Mutations in a nanobody against a MoaF-like protein

Target, a MoaF-like domain-containing protein from Flammeovirgaceae: MNKKDLAGKTLVYAYDNGESYQLDFEEKLVKWTCIAGSAKGYSGTEIYDFAEVAPDILFVSWLEKSREVVSAVFNLNTMKVFCSYVYEMEKHQWEGKIISFSGR

Starting nanobody: QVQLQESGGGLVQAGGSLRLSCAASGNISSAYIMGWYRQAPGKERELVAGILRGVTTNYADSVKGRFTISRDNAKNTVYLQMNSLKPEDTAVYYCAVQFLYGSSSSGIYAYWGQGTQVTVSS

In silico complex, binder last:
């Protein structure tokens, strides 16, 4: 799977802290939307990098406008997500569950 | 422990402007979300404007183009500039900041101010 294969797909997931996100993939851009939790209603669109690092294990990363890198691993075999980012010199690592991964 | 104090509310005629300030007793520069919320009598509290991770803003549809959220990190203060005020903007306005627990998926917690009344007369 490459970025062309990812284009048109939507990924929905929920972190254990109550934040839930939707990612809408294009070939070069990803739109993220927080759909539940404290950040509900916030969204952004970023240039992303992608690798399928093992069968059905997706590594997605992007640089937000705040210059923080967001990195996420989606394991479709276990339906788990792990996310890491740095904000204000503090590292945050979140985990949760994949709800859906679907095309068009 | 962070305490938040709103100021700048009051009575204003429709079409007028107000600037709300939210002064924090501690450092809020690392807050996950900084926001202004409002509650009119008989209504649920709603987001007016917020800043996620210092950069990404979100505005209620009813205030877009009229209200601007900003912050001054040196003063530990969050602002809401309210222009072109309407009677339906009448509410108690609350400041809130939300922080992340630890470095893992522990949780998100919030500190709230006491509120400041904004009344817009026709």
């Amino acid at each position: 799977m490459n970025k062309k294969d990812l284009a048109g797909k939507t990924l929905v997931y929920a972190y254990d802290n109550g934040e839930s996100y939707q990612l809408d993939f294009e070939e070069k851009l990803v739109k993220w939307t927080c759909i539940a939790g404290s950040a509900k209603g916030y969204s952004g669109t970023e240039i992303y990098d992608f690798a399928e690092v093992a069968p059905d294990i997706l590594f997605v990363s992007w640089l937000e406008k705040s210059r923080e890198v967001v990195s996420a691993v989606f394991n479709l075999n276990t339906m788990k997500v792990f996310c890491s980012y740095v904000y204000e010199m503090e590292k945050h690592q979140w985990e949760g569950k994949i709800i859906s991964f679907s095309g068009r | 422990q962070v305490q938040l104090q709103e100021s700048g509310g009051g009575l204003v005629q429709a079409g007028g402007s107000l600037r709300l300030s939210c002064a924090a007793s501690g450092n809020i520069s690392s807050a996950y979300i900084m926001g202004w919320y409002r509650q009119a009598p008989g209504k649920e509290r709603e987001l007016v404007a917020g800043i996620l991770r210092g950069v990404t803003t979100n505005y209620a549809d009813s205030v877009k183009g009229r209200f601007t959220i900003s912050r001054d990190n040196a003063k530990n203060t969050v602002y809401l500039q309210m222009n072109s005020l309407k009677p339906e903007d009448t509410a108690v306005y609350y400041c809130a900041v939300q922080f992340l627990y630890g470095s893992s998926s522990s949780g998100i917690y919030a500190y709230w101010g006491q509120g400041t009344q904004v009344t817009v007369s026709s």

The site lay across several target strands and their loops, mixing aromatic residues (Trp32, Tyr42, Tyr85, Tyr87, Trp94) with acidic ones (Glu19, Glu64, Glu68, Glu88). All three of the nanobody's binding loops, CDR1 to CDR3, reached it. Residues are numbered sequentially along each chain, not by an antibody scheme. All structures and changes in binding were computed, and none was measured. Each round mutated the template, the best nanobody up to that point, and was compared with it.

1. Arg53Trp/Thr56Gln/Asn58Pro altered CDR2. Arg53 had formed salt bridges with target Glu64 and Glu68 and lain against Tyr85 and Tyr87, while Thr56 touched target Trp32 and Asn58 target Tyr42. The variant was predicted to bind far more weakly and was dropped. It could not be placed reliably on the target. Losing a positive charge beside the glutamates may have mattered, as may proline's constraint on the backbone.

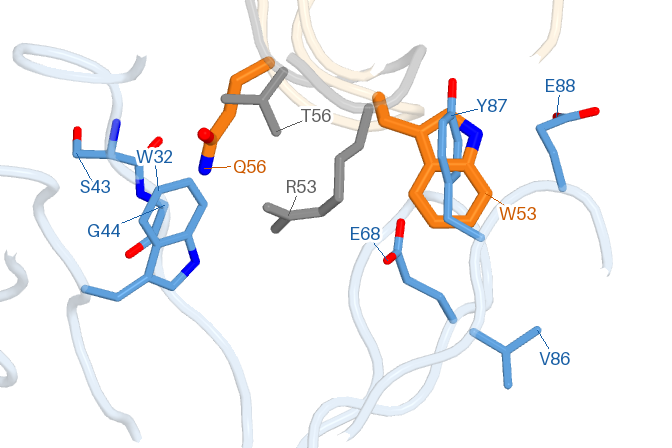
Arg53Trp and Thr56Gln, laid onto the template's pose near target Trp32, Glu68 and Tyr87, with old side chains gray, new ones orange and target residues blue. Only one of the repeated predictions is pictured each time, with dashes for its possible hydrogen bonds; only those that persist from model to model count as bonds in the text.

2. Ser29Arg/Gly102Lys replaced a CDR1 serine that grazed target Tyr87 and Glu88 and a CDR3 glycine that grazed target His92. The pair was expected to help, and it became the template. Arg29 formed a salt bridge with target Glu88 and a backbone hydrogen bond to Tyr87, while Lys102 found no lasting partner. Added positive charge plausibly suited this acidic surface, though neither mutation was tested alone.

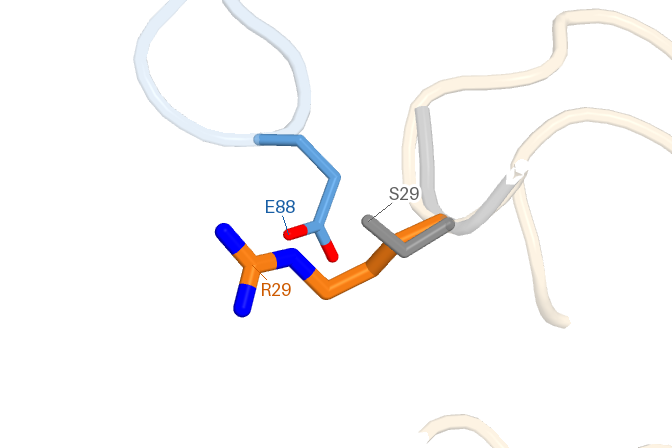
Ser29Arg beside target Glu88.

3. Leu52Arg changed a CDR2 leucine nestled against target Trp32, Ala39 and Tyr42. This was predicted to be strongly deleterious, so the leucine stayed. Arg52 reached target Glu64 and Glu68 but left Ala39, and binder Tyr32 came away from target Trp94. The new salt bridges apparently did not repay the cost of putting a charge into a hydrophobic patch.

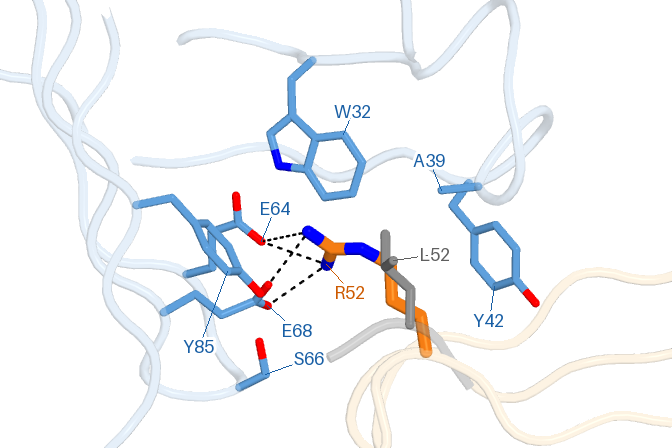
Leu52Arg among target Trp32, Ala39, Tyr42, Glu64 and Glu68.

4. Thr56Tyr enlarged a CDR2 residue that rested on target Trp32 and Tyr42. The variant was predicted to bind more tightly and took over as the template. Tyr56 packed against target Trp32, Gly44, Glu64 and Lys65, and hydrogen-bonded to Glu46 and the Lys65 backbone. The ring probably covered surface that threonine could not, with its hydroxyl reaching polar partners beyond.

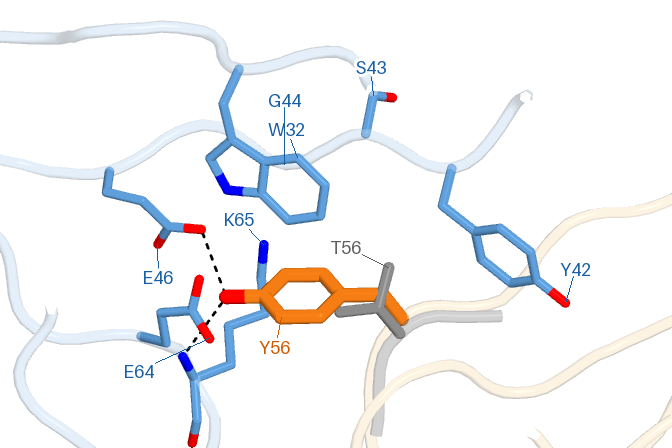
Thr56Tyr with target Trp32, Gly44, Glu46, Glu64 and Lys65.

5. Leu52Arg/Val55Arg put arginines into CDR2 where Leu52 met target Trp32, Ala39 and Tyr42 and Val55 met target Lys65 and Ser66. The pair was expected to hurt and was not kept. Arg55 merely retained valine's partners, while Arg52 again traded target Ala39 for salt bridges to Glu64 and Glu68. Round 3 made position 52 the likelier cause.

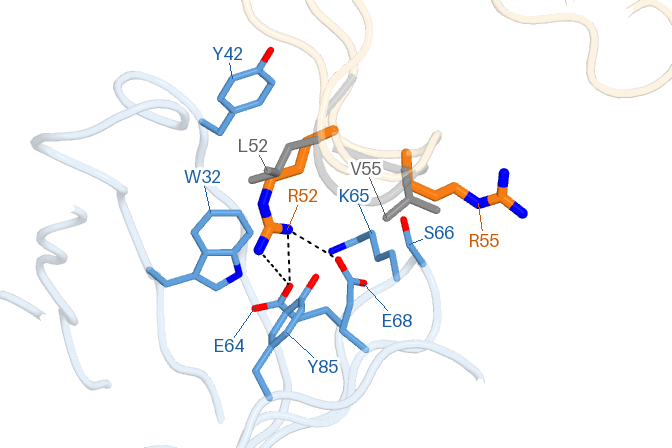
Leu52Arg and Val55Arg near target Trp32, Tyr42, Glu64, Lys65 and Ser66.

6. Gly50Val/Gln98Arg/Ser105Asn enlarged residues at the fringe of the interface. Gly50 in CDR2 had brushed target Tyr42; in CDR3, Gln98 had brushed target Ser38, and Ser105 target Asn17 and Gln93. The result was expected to be a much weaker binder and was discarded. No dependable binding geometry emerged. Crowding was one possibility, since a light contact need not mean spare room.

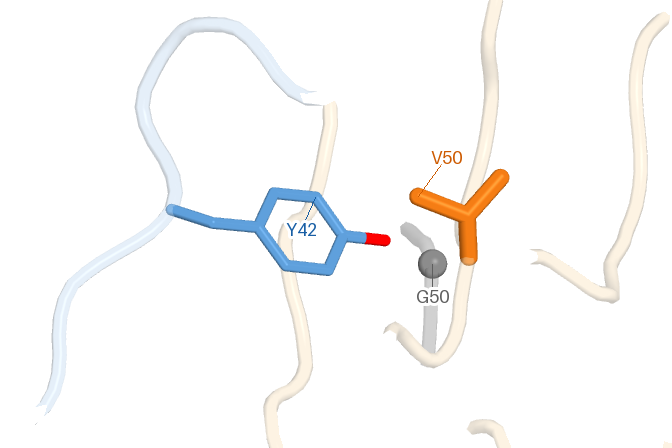
Gly50Val beside target Tyr42.

7. Tyr32Glu replaced a CDR1 ring in loose contact with target Glu19, Tyr21, Ser38, Ala39, Tyr85, Tyr87 and Trp94. It was predicted to be deleterious, and the template stood. Glu32 hydrogen-bonded to target Tyr85, but the backbone of binder Ala31 lost its bond to target Tyr87. In this setting, the new bond may not have made up for the missing ring.

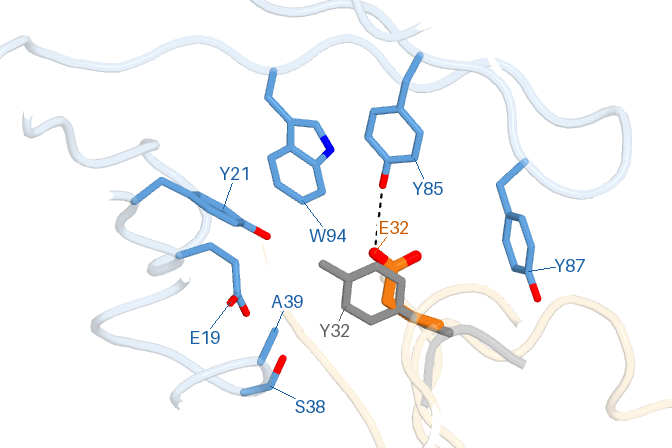
Tyr32Glu among target Glu19, Tyr21, Tyr85, Tyr87 and Trp94.

8. Ser30Asp/Ala31Leu/Gly50Lys spanned CDR1 and CDR2. Ser30 had touched target Glu88, the Ala31 backbone had bonded to target Tyr87, and Gly50 had skimmed target Tyr42. The combination was expected to hurt badly and was set aside. Its position on the target was uncertain. Aspartate might have been repelled by target Glu88, or either larger side chain might not have fitted.

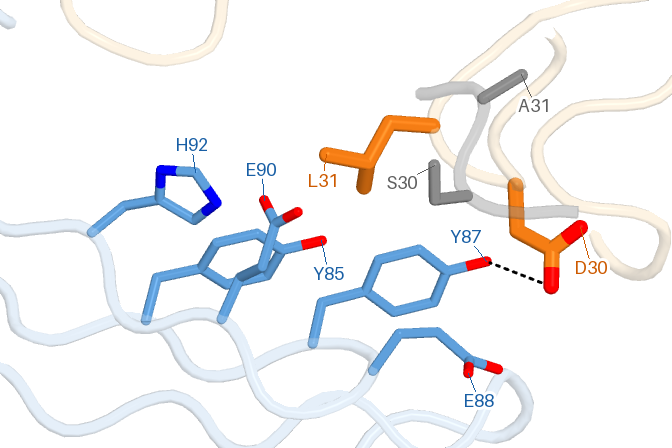
Ser30Asp and Ala31Leu near target Tyr87, Glu88 and Glu90.

9. Leu100Tyr changed a CDR3 leucine lying against target His92 and Trp94. It was predicted to be roughly neutral and was not adopted. Tyr100 kept target Trp94, left His92, and gained Asn17 and Glu19, hydrogen-bonding to the latter. The contacts gained and lost may simply have balanced.

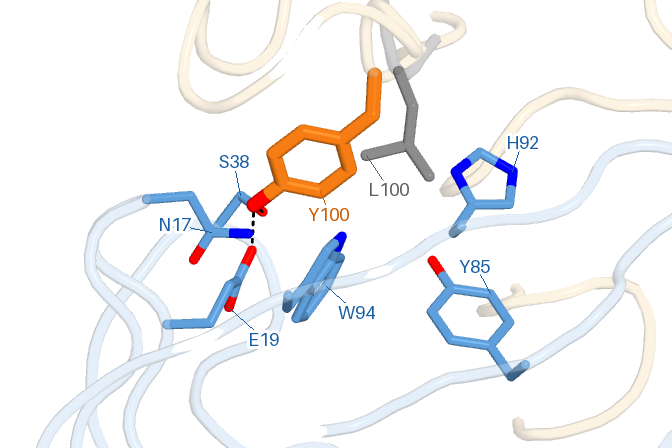
Leu100Tyr with target Asn17, Glu19, His92 and Trp94.

10. Tyr32Glu/Leu100Tyr/Tyr101Gly combined the mutations of rounds 7 and 9 with removal of a CDR3 side chain that had no consistent partner. Tyr32 had loosely touched target residues including Glu19 and Trp94, and Leu100 had lain on target His92 and Trp94. This variant was expected to be a stronger binder and became the template. Glu32 bonded to target Tyr85 and packed against it and Tyr87, while Tyr100 engaged target Glu19 and Trp94. The backbones of Gly101 and Lys102 bonded to target His92 and Gln93, respectively, although Arg29 lost its salt bridge. Tyr100 may have taken over space vacated by Tyr32, with glycine letting the loop settle. Tyr101Gly was never tested alone, so the predicted gain belonged to the set.

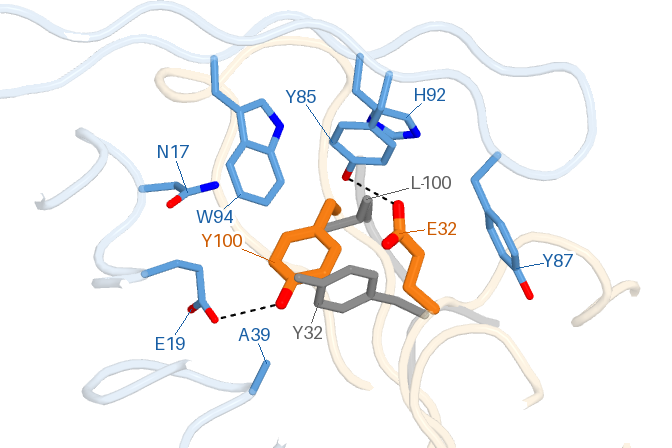
Tyr32Glu and Leu100Tyr with target Glu19, Tyr85, Tyr87 and Trp94.

11. Ser30Ala/Leu52Phe/Tyr100Gly altered all three loops. Ser30 had hydrogen-bonded to target Glu90, Leu52 had sat on target Trp32, Ala39 and Tyr42, and Tyr100 had engaged target Glu19 and Trp94. Binding was predicted to be far weaker, and the template was retained. Phe52 kept leucine's partners, but Ala30 and Gly100 scarcely reached the target, and binder Asn58 lost target Lys40 and Gly41. Any of these losses could have contributed.

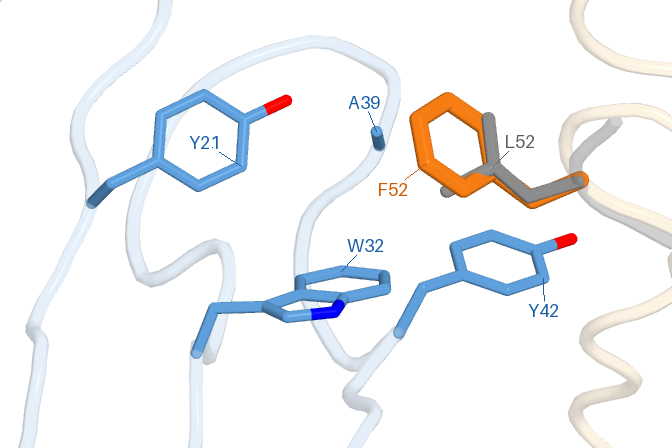
Leu52Phe against target Tyr21, Trp32, Ala39 and Tyr42.

12. Glu32Tyr/Lys102Arg restored the original CDR1 tyrosine and exchanged one basic CDR3 residue for another. Glu32 had contacted target Tyr85 and Tyr87, and the Lys102 backbone had paired with target Gln93. The pair was predicted to be strongly deleterious and went no further. Tyr32 turned toward target Glu19, Tyr21 and Ala39, Tyr100 lost its bond to target Glu19, and Arg102 made no stable contact. The tyrosines may have competed, but they had coexisted without a predicted penalty in round 9, so the altered CDR3 probably mattered too.

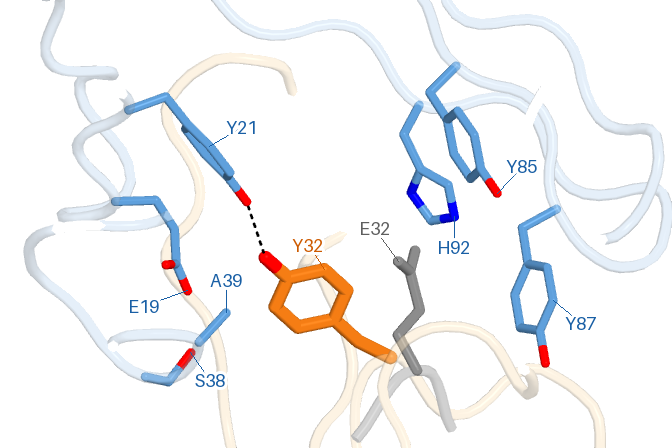
Glu32Tyr among target Glu19, Tyr21, Ala39, Tyr85 and Tyr87.

13. Gly50Trp/Lys102Met/Ser103Gln changed a CDR2 glycine just touching target Tyr42, the lysine whose backbone paired with target Gln93, and a serine skirting target Gln93 and Trp94. The variant was expected to be a far weaker binder and was dropped. The complex could not be modelled with confidence. As in rounds 6 and 8, Gly50 had been enlarged, which suggested little room there, though other mutations always accompanied it.

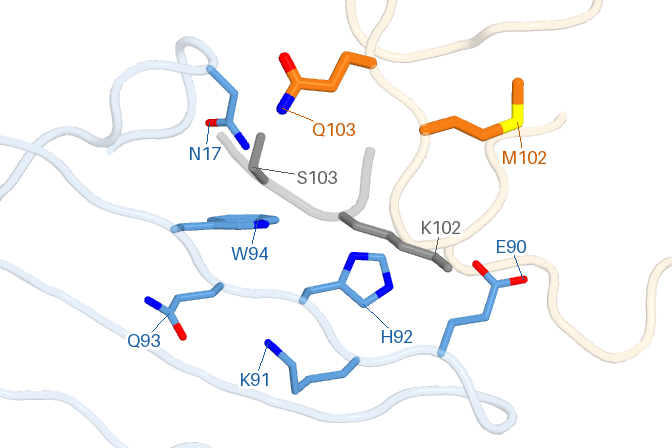
Lys102Met and Ser103Gln, laid onto the template's pose near target His92, Gln93 and Trp94.

14. Glu32Asp/Tyr100Gly/Gly101Leu reworked the positions from round 10, where Glu32 contacted target Tyr85 and Tyr87, Tyr100 target Glu19 and Trp94, and Gly101 target His92. These mutations were expected to hurt severely and were not carried forward. Asp32 and Gly100 held no lasting contacts, and Leu101 lay against target Ser38 instead of His92. Aspartate was perhaps too short, and the CDR3 changes probably rearranged the loop.

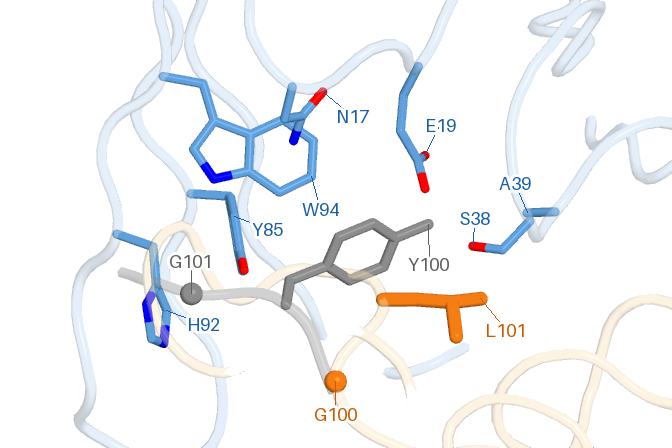
Tyr100Gly and Gly101Leu near target Glu19, Ser38, His92 and Trp94.

15. Leu52Phe/Tyr100Asn replaced the leucine on target Trp32, Ala39 and Tyr42 and the tyrosine on target Glu19 and Trp94. The variant was predicted to bind more weakly, leaving the template unchanged. Phe52 kept the same partners, while Asn100 touched target Trp94 and bonded to Tyr85 instead of Glu19. Binder Asn58 again lost target Lys40 and Gly41. Either a bulkier residue at 52 or a smaller one at 100 could have been responsible.

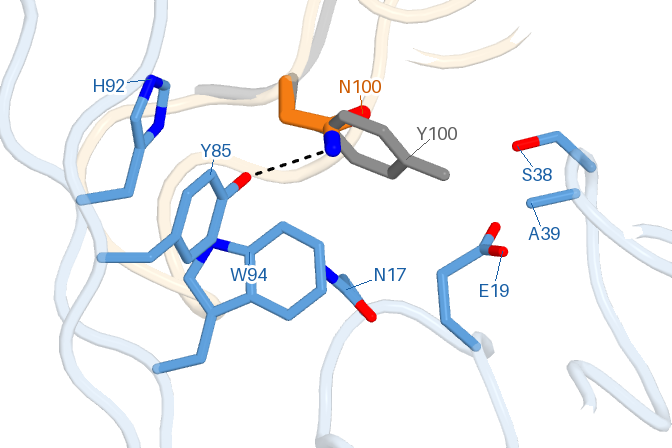
Tyr100Asn with target Glu19, Tyr85 and Trp94.

16. Ile108His changed a CDR3 isoleucine resting on target Glu19. It was expected to hurt, so isoleucine was kept. His108 touched both target Glu19 and Asn17, but binder Ser104 lost its packing and backbone bond with target Asn17. The histidine may have displaced a neighbouring stretch of its own loop.

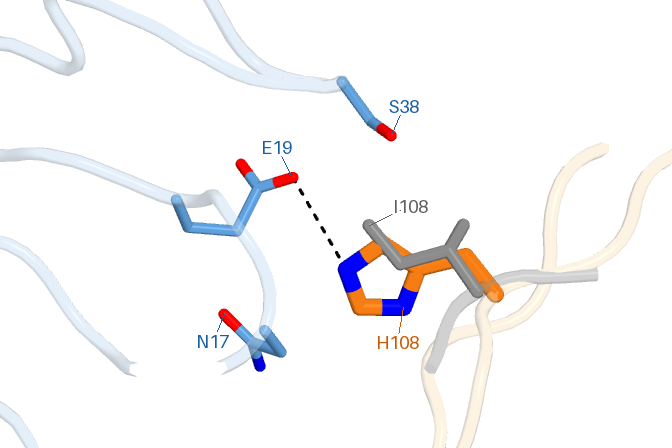
Ile108His near target Asn17, Glu19 and Ser38.

17. Ser103Phe put a ring on a CDR3 position that lightly touched target Gln93 and Trp94. It was predicted to be about neutral and was not taken up. Phe103 lay against target Gln93, and binder Arg29 regained its salt bridge with target Glu88. These contacts did not explain why there was no predicted gain.

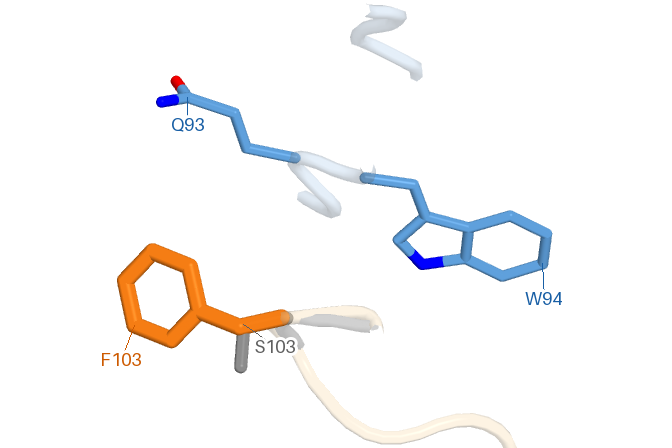
Ser103Phe beside target Gln93 and Trp94.

18. Leu52Arg/Arg53Pro/Thr57Ile altered CDR2. Leu52 had packed against target Trp32, Ala39 and Tyr42, Arg53 had paired with target Glu64 and Glu68 and touched Tyr87, and Thr57 had grazed target Tyr42. The variant was predicted to bind much more weakly and was discarded. No trustworthy arrangement of the complex was found. Leu52Arg had already been predicted to hurt alone, and proline probably compounded this by removing the charge at 53 and constraining the loop.

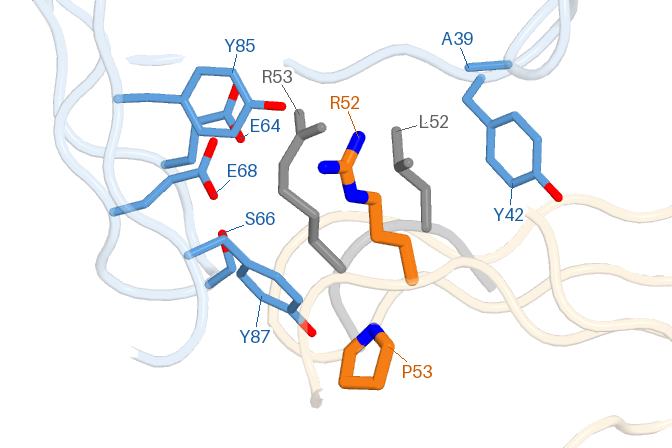
Leu52Arg and Arg53Pro, laid onto the template's pose near target Tyr42, Glu64, Glu68 and Tyr87.

The best design was the round 10 template, carrying Ser29Arg/Tyr32Glu/Thr56Tyr/Leu100Tyr/Tyr101Gly/Gly102Lys. It was predicted to bind far more tightly than the starting nanobody, with a confidently modelled interface.

Final nanobody: QVQLQESGGGLVQAGGSLRLSCAASGNIRSAEIMGWYRQAPGKERELVAGILRGVYTNYADSVKGRFTISRDNAKNTVYLQMNSLKPEDTAVYYCAVQFYGKSSSSGIYAYWGQGTQVTVSS

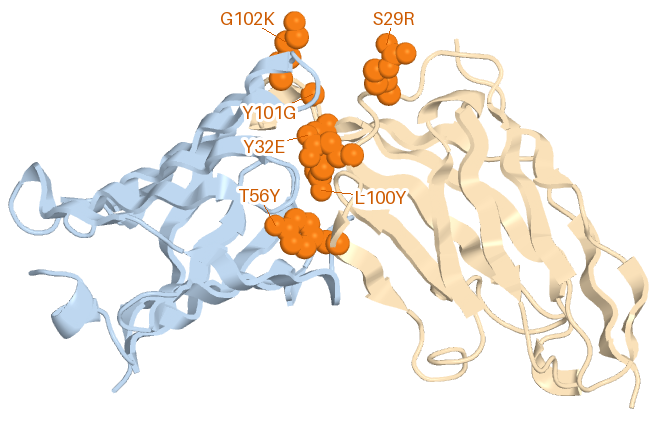
The whole final complex, with the target pale blue, the binder pale orange and side chains that differ from the start as orange spheres.

In CDR2, the predictions favored leucine at 52 against target Trp32, Ala39 and Tyr42, and arginine at 53 facing target Glu64 and Glu68. Tyrosine at 56, covering target Trp32 and bonding to Glu46 and the Lys65 backbone, was the only mutation predicted to help by itself. Arg29 beside target Glu88 was favored jointly with Lys102, though its salt bridge did not persist.

Across CDR1 and CDR3, the predictions favored a set: glutamate at 32 against target Tyr85 and Tyr87, tyrosine at 100 against target Glu19 and Trp94, and glycine at 101. In that arrangement, the CDR3 backbone bonded to target Asn17, His92 and Gln93, and isoleucine was preferred to histidine at 108.

The clearest things to avoid were arginine at 52, histidine at 108, and glutamate at 32 without its CDR3 companions. The predictions also disfavored every variant that enlarged Gly50, replaced Arg53 or shrank Tyr100, though those changes were only tested alongside others.